# Mutating a minibinder against a Streptomyces DSBA oxidoreductase

The binder covered a mostly helical surface of a DSBA oxidoreductase from Streptomyces, where exposed isoleucine, leucine and tyrosine side chains lay among acidic residues. All structures and effects reported here were computed, not measured, and real binding may differ.

Target sequence: MNDATASPSAPARPPHPVLDVWCELQCPDCHAALDDLRALRERYGDRLDIRLRHFPLAKHKHAYAAAQAAEEAAEQGQGWPYTEAVLARTEELAKGGEKVLLEVAAELGLDAEEMDTALIDGRHLLIVDADQAEGKAIGVTGTPTYVIGGERLDGGKSQEGLRARIEEIADRLLAGAE

Starting binder sequence: MTKKEYKEVMRKILNVLFQNVGPSSLYLDLLSSDFDTYDDLIEVIKELAKEYGISEEVKEELIEEVKEAQ

A model of the two together, with the target as the first chain:
Amino acid sequence: MNDATASPSAPARPPHPVLDVWCELQCPDCHAALDDLRALRERYGDRLDIRLRHFPLAKHKHAYAAAQAAEEAAEQGQGWPYTEAVLARTEELAKGGEKVLLEVAAELGLDAEEMDTALIDGRHLLIVDADQAEGKAIGVTGTPTYVIGGERLDGGKSQEGLRARIEEIADRLLAGAE
Amino acid sequence: MTKKEYKEVMRKILNVLFQNVGPSSLYLDLLSSDFDTYDDLIEVIKELAKEYGISEEVKEELIEEVKEAQ
């Protein structure tokens, strides 16, 4: 049975709106979206459930390792801080690979030795594959791709106006949830 | 193989599999396989590549990475 966090005497609080972001941590376009991702997280806080969905691109040598690292960082409680830190260093990742992934983990106080093991032992592979498969099934062809309120927004060609559109949809969903 | 050599070669194998669309199940089976030498690893790769229907190009790339790690 559920714990005591629910409010049984009032209507159940509607779930927070979800923003799914199909993202690839070596991708230059995802790097370019970093400021928008930070702004969305700052503006909405917990009122918008921003979810990293993995979409490793085969042309980027370290994409799968970075996706696994982000999952491990999330398991250690710092998924978004880690993801943002790696996205800020995409050129370094492209050149340095797993060394950069472990350096970022150490800088954030994560267990980098455990992450090193996680990059080899396959514990996150199926989660990454499932995200990629779902992205393909809904028409994701590049990164970043945003899904909110049933609308898919393709950021791989242009970031212009995307944050404003996301905010418009999020605000609408939040107003309806009241 | 030493633990260091094992980790290095497995990272290279994993990179090839994901860059060339190898199945995650193949890698998980490789992790559970017994091998003590680079030659044993090559034979396991050949066996798994056949089982999973991996293209000859990807199979040869995997084998080349193991040979280069020696």

The 70-residue minibinder met this surface with its first and second helices. Each variant was made from the running best, initially the starting design, and compared with it.

## 1. Binder positions 7, 11 and 31

The first variant had alanine in place of both Lys7 and Arg11, and isoleucine in place of Leu31. The lysine and arginine had formed salt bridges with target Asp116 and rested on Ile120, with the arginine also reaching Glu98. The leucine had lain against Asp121.

Predicted binding was much weaker, and the mutations were dropped. The binder could not be placed reliably. Losing positive charge opposite an acidic surface was a plausible cause, although no mutation was isolated.

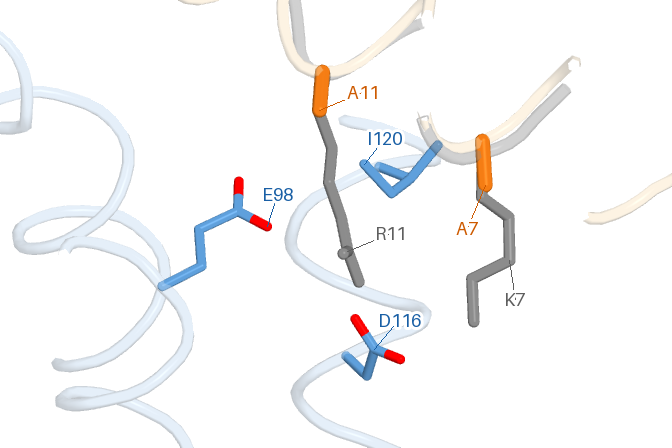
Alanine in place of binder Lys7 and Arg11 near target Glu98, Asp116 and Ile120, with old side chains gray, new ones orange and target residues blue. Each close-up shows one of several predicted models, with close polar atoms joined by dashes; only those that persist from model to model count as bonds in the text.

## 2. Binder position 14

Arginine was put in place of Leu14, a first-helix residue that only grazed target Gln68, Leu119 and Leu125.

The mutation was expected to enhance affinity, and this variant became the running best. Arg14 formed a salt bridge with target Glu98 and a hydrogen bond to the backbone of Leu119, while binder Lys7 lost contact with Ile120. The long, charged side chain apparently reached polar partners that leucine could not use.

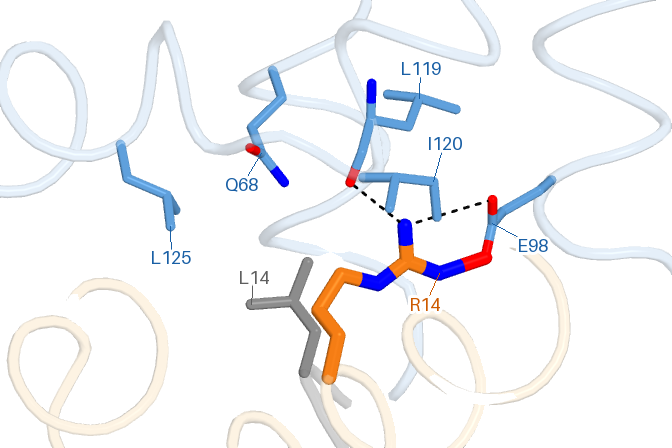
Arginine in place of binder Leu14, with target Gln68, Glu98, Leu119, Ile120 and Leu125.

## 3. Binder position 15

This variant carried glutamine in place of Asn15, which had made marginal contact with target Glu98.

It was set aside because predicted binding was weaker. Gln15 merely brushed target Lys61 and His62. Binder Arg11 came away from Ile120 as Lys7 returned to it, so the longer amide may have unsettled its neighbours without gaining a firm partner.

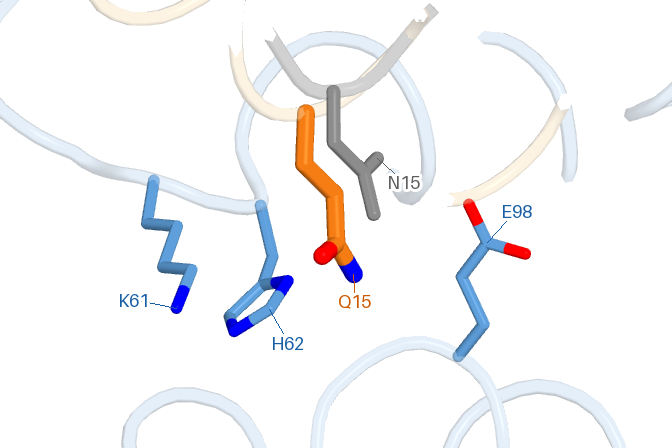
Glutamine in place of binder Asn15, with target Lys61, His62 and Glu98.

## 4. Binder position 31

Glutamine was tried in place of Leu31, the second-helix residue lying against target Asp121.

A large drop in affinity was predicted, and leucine stayed. Gln31 kept the Asp121 contact and added a hydrogen bond to the Ile120 backbone, but the binder shifted and its Arg11 no longer lay against Glu98. The new bond may have come at the expense of the wider fit.

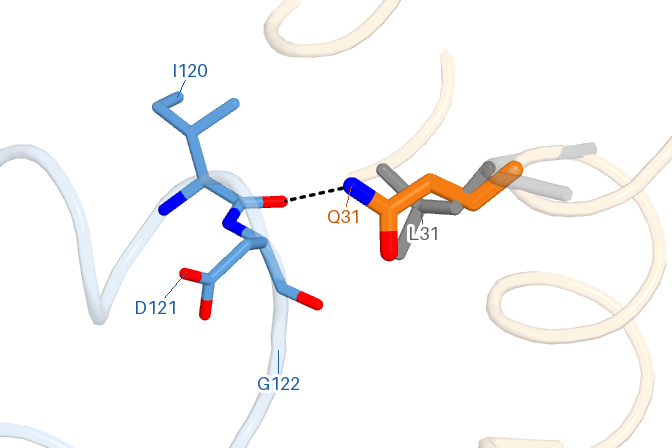
Glutamine in place of binder Leu31, with target Ile120, Asp121 and Gly122.

## 5. Binder positions 14 and 28

Glycine in place of Arg14 was combined with alanine in place of Leu28. The arginine had engaged target Glu98 and the Leu119 backbone, and the leucine had covered Leu125 and Leu126.

The pair was expected to reduce affinity sharply and was discarded. Neither small residue stayed in contact with the target. Polar and hydrophobic interactions were lost together, and glycine can destabilize a helix, so the cost could not be apportioned.

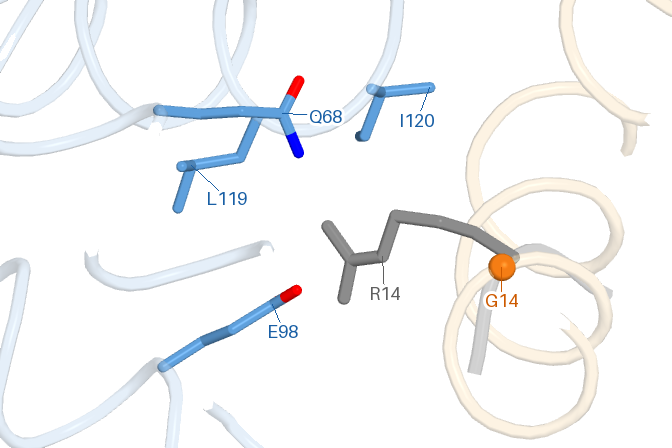
Glycine in place of binder Arg14, with target Gln68, Glu98, Leu119 and Ile120.

## 6. Binder positions 7 and 27

The mutations were tyrosine in place of Lys7 and valine in place of Tyr27. Lys7 had paired with target Asp116 and hydrogen-bonded to Thr117. Tyr27, in the second helix, had touched Leu125 and hydrogen-bonded to the Ile120 backbone.

Predicted binding weakened, leaving the running best unchanged. Tyr7 lay on Ile120 and Val27 on Leu125, without their predecessors' polar interactions. Binder Ser24 still touched Asp129 but lost its hydrogen bond, and Leu31 left Asp121. Nonpolar contact seemingly failed to make up for these losses.

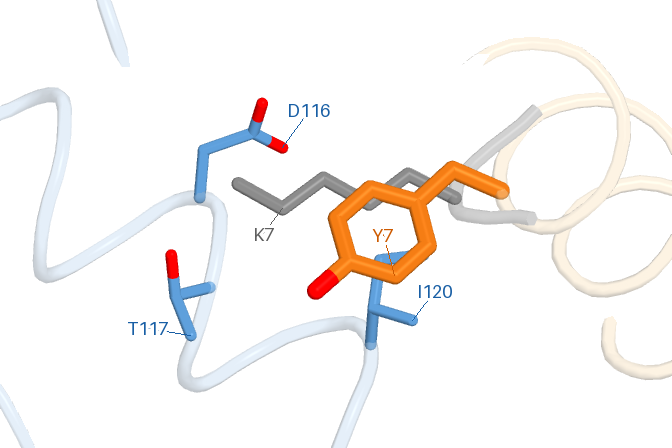
Tyrosine in place of binder Lys7, with target Asp116, Thr117 and Ile120.

## 7. Binder position 10

Arginine was introduced in place of Met10, a first-helix residue just within reach of target Ile120.

Predicted binding was far weaker, so methionine was retained. Arg10 and binder Lys7 both settled against Ile120, while Arg11 ceased to lie against Glu98. The added charge found no acidic partner and may have crowded nearby basic residues, though the contacts did not fully explain so large an effect.

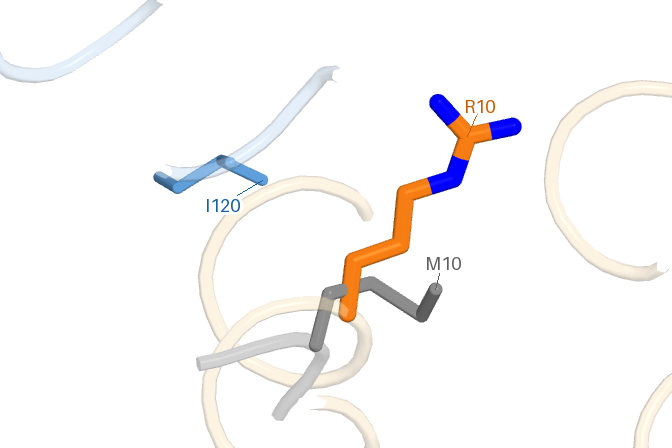
Arginine in place of binder Met10, with target Ile120.

## 8. Binder position 7

The only mutation was valine in place of Lys7, whose partners were target Asp116 and Thr117.

It was expected to reduce affinity and was not kept. Val7 made only glancing contact with Ile120. With the salt bridge and hydrogen bond gone, the result suggested that this position benefited from a long, positively charged side chain.

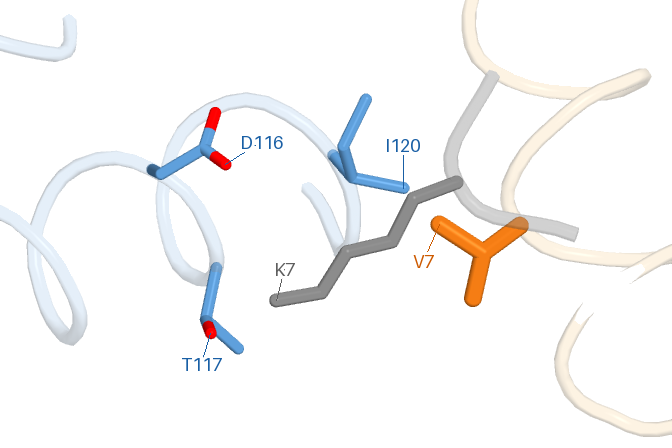
Valine in place of binder Lys7, with target Asp116, Thr117 and Ile120.

## 9. Binder position 31

Tyrosine was placed at the position of Leu31, next to target Asp121.

Predicted binding was essentially unchanged, and the running best kept its leucine. Tyr31 spread over both Ile120 and Asp121. The site evidently had room for a ring, but the extra contact brought no clear benefit.

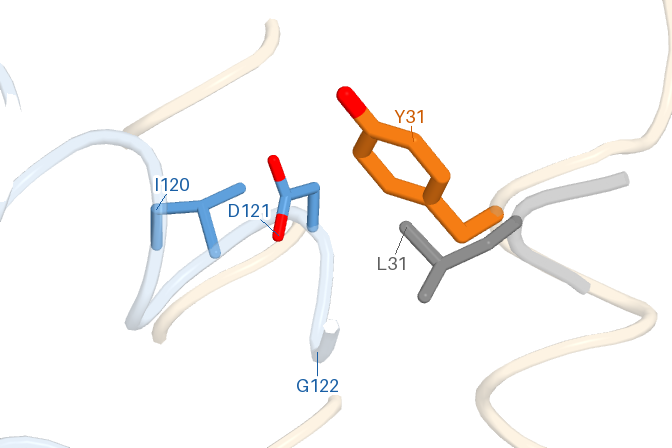
Tyrosine in place of binder Leu31, with target Ile120, Asp121 and Gly122.

## 10. Binder position 28

This variant had lysine in place of Leu28, which had rested on target Leu125 and Leu126.

Lower affinity was predicted, and the mutation was dropped. Lys28 stayed against Leu126 and formed a salt bridge with Asp129, but gave up Leu125. Covering the hydrophobic patch was probably worth more than the new ion pair.

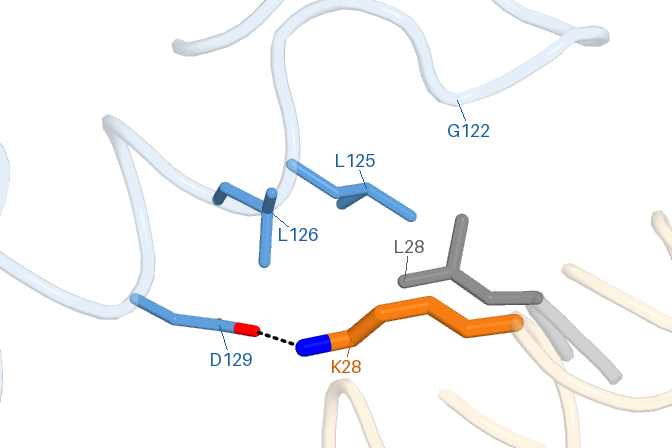
Lysine in place of binder Leu28, with target Gly122, Leu125, Leu126 and Asp129.

## 11. Binder positions 19 and 22

Histidine in place of Gln19 was paired with leucine in place of Gly22. The glutamine, in the first helix, had leaned on target Lys61, whereas the glycine, in the following loop, had no lasting contact with the target.

Predicted binding was stronger, and both mutations entered the running best. Neither new side chain touched the target consistently, so the contacts did not explain the gain. An effect on the binder's own conformation was possible.

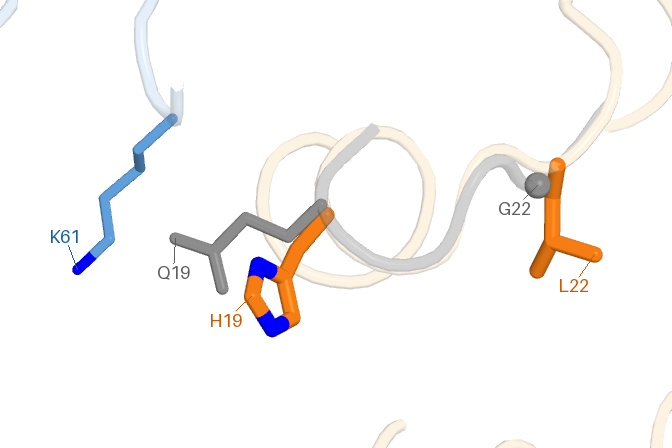
Histidine in place of binder Gln19 and leucine in place of Gly22, with target Lys61.

## 12. Binder positions 27 and 31

Serine in place of Tyr27 was tested with isoleucine in place of Leu31. The tyrosine had lain on target Ile120 and hydrogen-bonded to its backbone, and the leucine had touched Asp121.

The variant was expected to reduce affinity greatly and was set aside. Ile31 preserved the Asp121 contact, but Ser27 lost Ile120 and only skimmed Leu125. Removing the ring and its far-reaching hydroxyl was the likelier cause, although the mutations were not separated.

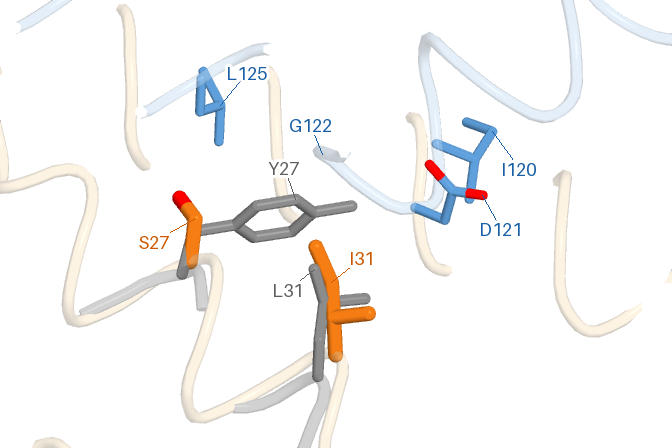
Isoleucine in place of binder Leu31 and serine in place of Tyr27, with target Ile120, Asp121, Gly122 and Leu125.

## 13. Binder positions 11 and 27

Here serine stood in place of Arg11 and glutamine in place of Tyr27. Both original residues had contacted target Ile120, and the arginine had also bridged Glu98 and Asp116.

Predicted binding fell steeply, and neither mutation was kept. No dependable bound arrangement emerged, perhaps because both helices had lost a hold around Ile120 at once.

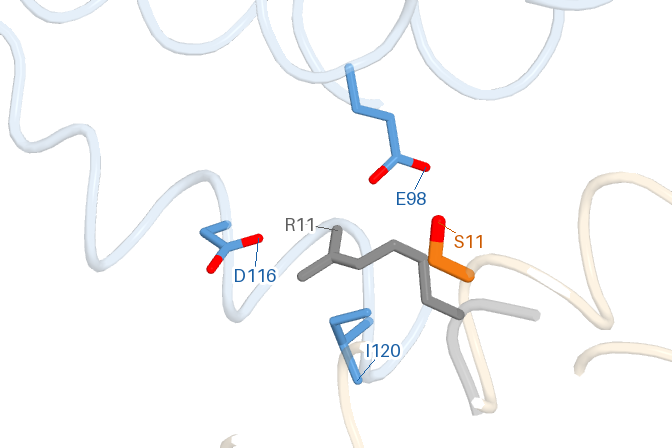
Serine in place of binder Arg11, with target Glu98, Asp116 and Ile120.

## 14. Binder positions 22, 24 and 25

This variant had glycine in place of Leu22, threonine in place of Ser24 and leucine in place of Ser25. Of the original residues, only Ser24, early in the second helix, had steadily engaged the target, touching Leu125 and hydrogen-bonding to Asp129.

The running best stood, as predicted binding was much weaker. Thr24 reproduced the serine's interactions, and Gly22 and Leu25 had no persistent partners. The contacts therefore offered no explanation, though the loop and the start of the helix may have been disturbed.

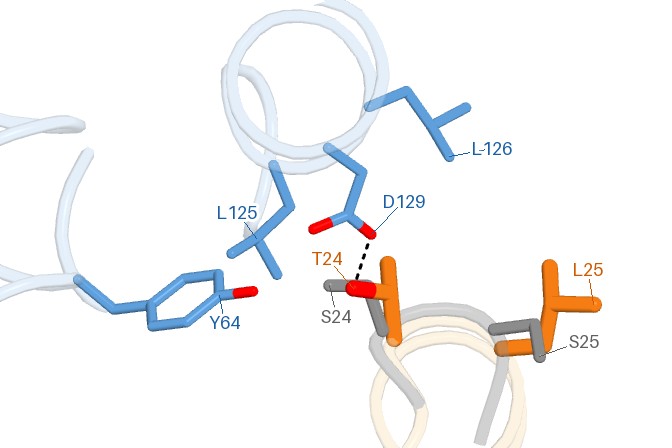
Threonine in place of binder Ser24 and leucine in place of Ser25, with target Tyr64, Leu125, Leu126 and Asp129.

## 15. Binder positions 11 and 27

Aspartate in place of Arg11 was combined with tryptophan in place of Tyr27. The arginine had paired with target Glu98 and Asp116, and the tyrosine had hydrogen-bonded to the backbone of Ile120, whose side chain both touched.

These mutations were expected to reduce affinity severely and were discarded. The binder's placement became uncertain. Aspartate would probably be repelled by the target's acids, and tryptophan lacks the tyrosine hydroxyl, so either could have contributed.

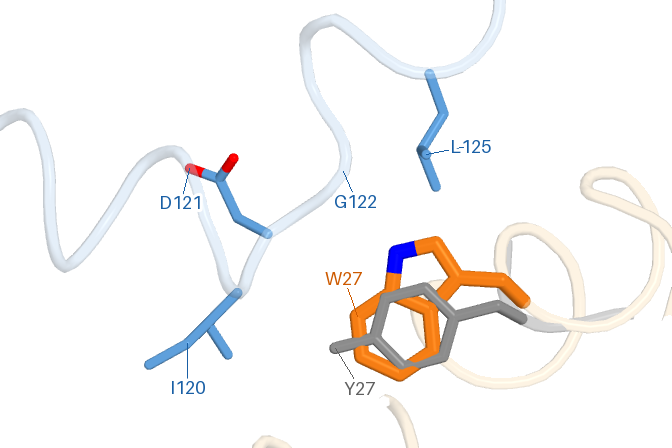
Tryptophan in place of binder Tyr27, with the variant laid onto the earlier design's pose beside target Ile120, Asp121, Gly122 and Leu125.

## 16. Binder positions 7, 18 and 24

The variant carried arginine in place of Lys7, methionine in place of Phe18 and threonine in place of Ser24. Lys7 had paired with target Asp116, the first-helix Phe18 had lain against Tyr64 and Leu125, and Ser24 had engaged Leu125 and Asp129.

Predicted binding was far weaker, and the set was not adopted. Arg7 kept the salt bridge, added a hydrogen bond to Thr117 and reached Ile120. Met18 and Thr24 both touched Tyr64, and Thr24 retained the Asp129 hydrogen bond, but neither covered Leu125. Exposing that leucine may have outweighed the added contacts.

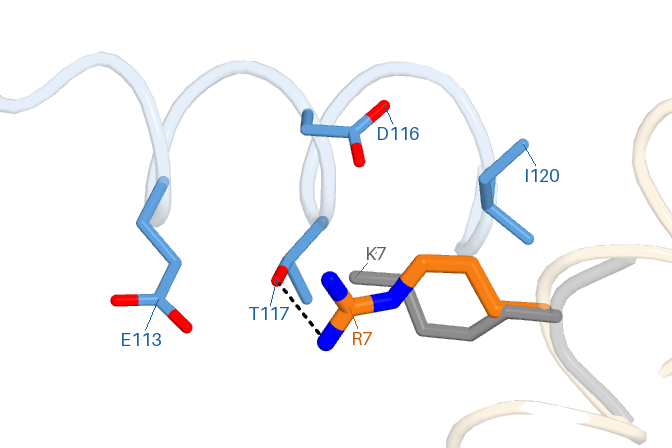
Arginine in place of binder Lys7, with target Glu113, Asp116, Thr117 and Ile120.

## 17. Binder positions 7, 22 and 30

Arginine in place of Lys7 came with glycine in place of Leu22 and isoleucine in place of Leu30. The lysine had formed a salt bridge with target Asp116, while neither leucine had held a regular target contact.

The combination was expected to reduce affinity and was dropped. Arg7 simply kept the salt bridge, Gly22 grazed Tyr64, and second-helix Ile30 had no stable partner, leaving the loss unexplained by contacts. Both variants restoring Gly22 had lost predicted affinity, which hinted at a role for Leu22 without isolating it.

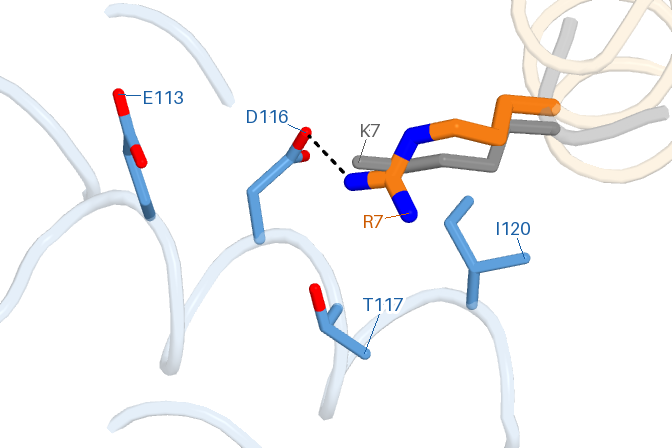
Arginine in place of binder Lys7, shown beside target Glu113, Asp116, Thr117 and Ile120.

## 18. Binder positions 7, 18 and 31

The mutations were arginine in place of Lys7, methionine in place of Phe18 and valine in place of Leu31. The old residues had contacted target Asp116, Tyr64 with Leu125, and Asp121, respectively.

Predicted binding was stronger, and the variant became the running best. Arg7 formed salt bridges with Glu113 and Asp116, hydrogen-bonded to Thr117 and lay on Ile120. Met18 kept both Tyr64 and Leu125, and Val31 kept Asp121. The wider arginine network may have helped, but no mutation could be credited alone. Variant 16 shared Arg7 and Met18, so the difference from it lay in Ser24, Val31 or both.

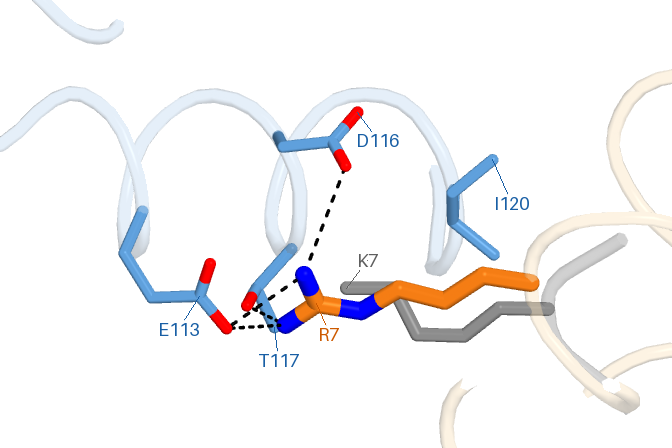
Arginine in place of binder Lys7, drawn with target Glu113, Asp116, Thr117 and Ile120.

## The best design and what the target favored

Variant 18 was the best overall, with a confidently modelled interface and far stronger predicted binding than the starting design. It carried the mutations from variants 2, 11 and 18: Arg7, Arg14, Met18, His19, Leu22 and Val31.

Final binder sequence: MTKKEYREVMRKIRNVLMHNVLPSSLYLDLVSSDFDTYDDLIEVIKELAKEYGISEEVKEELIEEVKEAQ

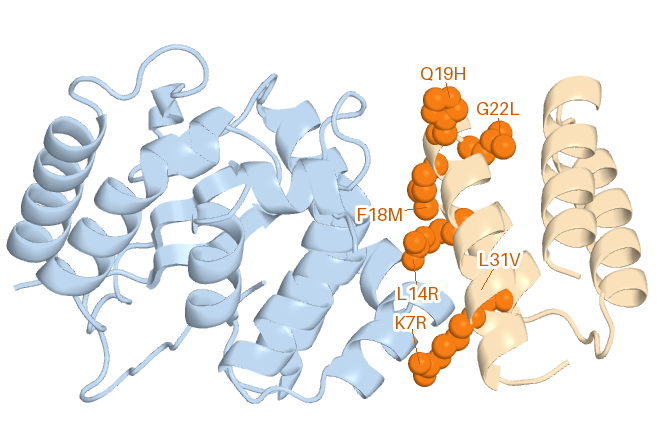
The final complex, with the target pale blue, the binder pale orange and side chains that differ from the start shown as orange spheres.

The predictions favored long, basic side chains along the binder's first helix: Arg7 facing target Glu113 and Asp116, Arg11 between Glu98 and Asp116, and Arg14 reaching Glu98 and the Leu119 backbone. Binder Lys3 also paired with Glu113, although it was never varied.

They also favored covering the target's hydrophobic patch, with phenylalanine or methionine at binder position 18 against Tyr64 and Leu125, and leucine at 28 against Gly122, Leu125 and Leu126. Tyr27 supplied a ring and a backbone hydrogen bond at target Ile120, and Ser24 a small hydroxyl for Asp129. Position 31, beside Asp121, accommodated leucine, tyrosine or, in combination, valine. His19 and Leu22 were favored as a pair for reasons that remained unclear.

The predictions argued against valine at binder position 7, arginine at 10, glutamine at 15 or 31, and lysine at 28. Every variant that replaced Arg11 or Tyr27, or introduced Thr24, also lost predicted affinity, though always alongside other mutations. Overall, they favored positive charge where it could reach an acid without uncovering the target's hydrophobic patch.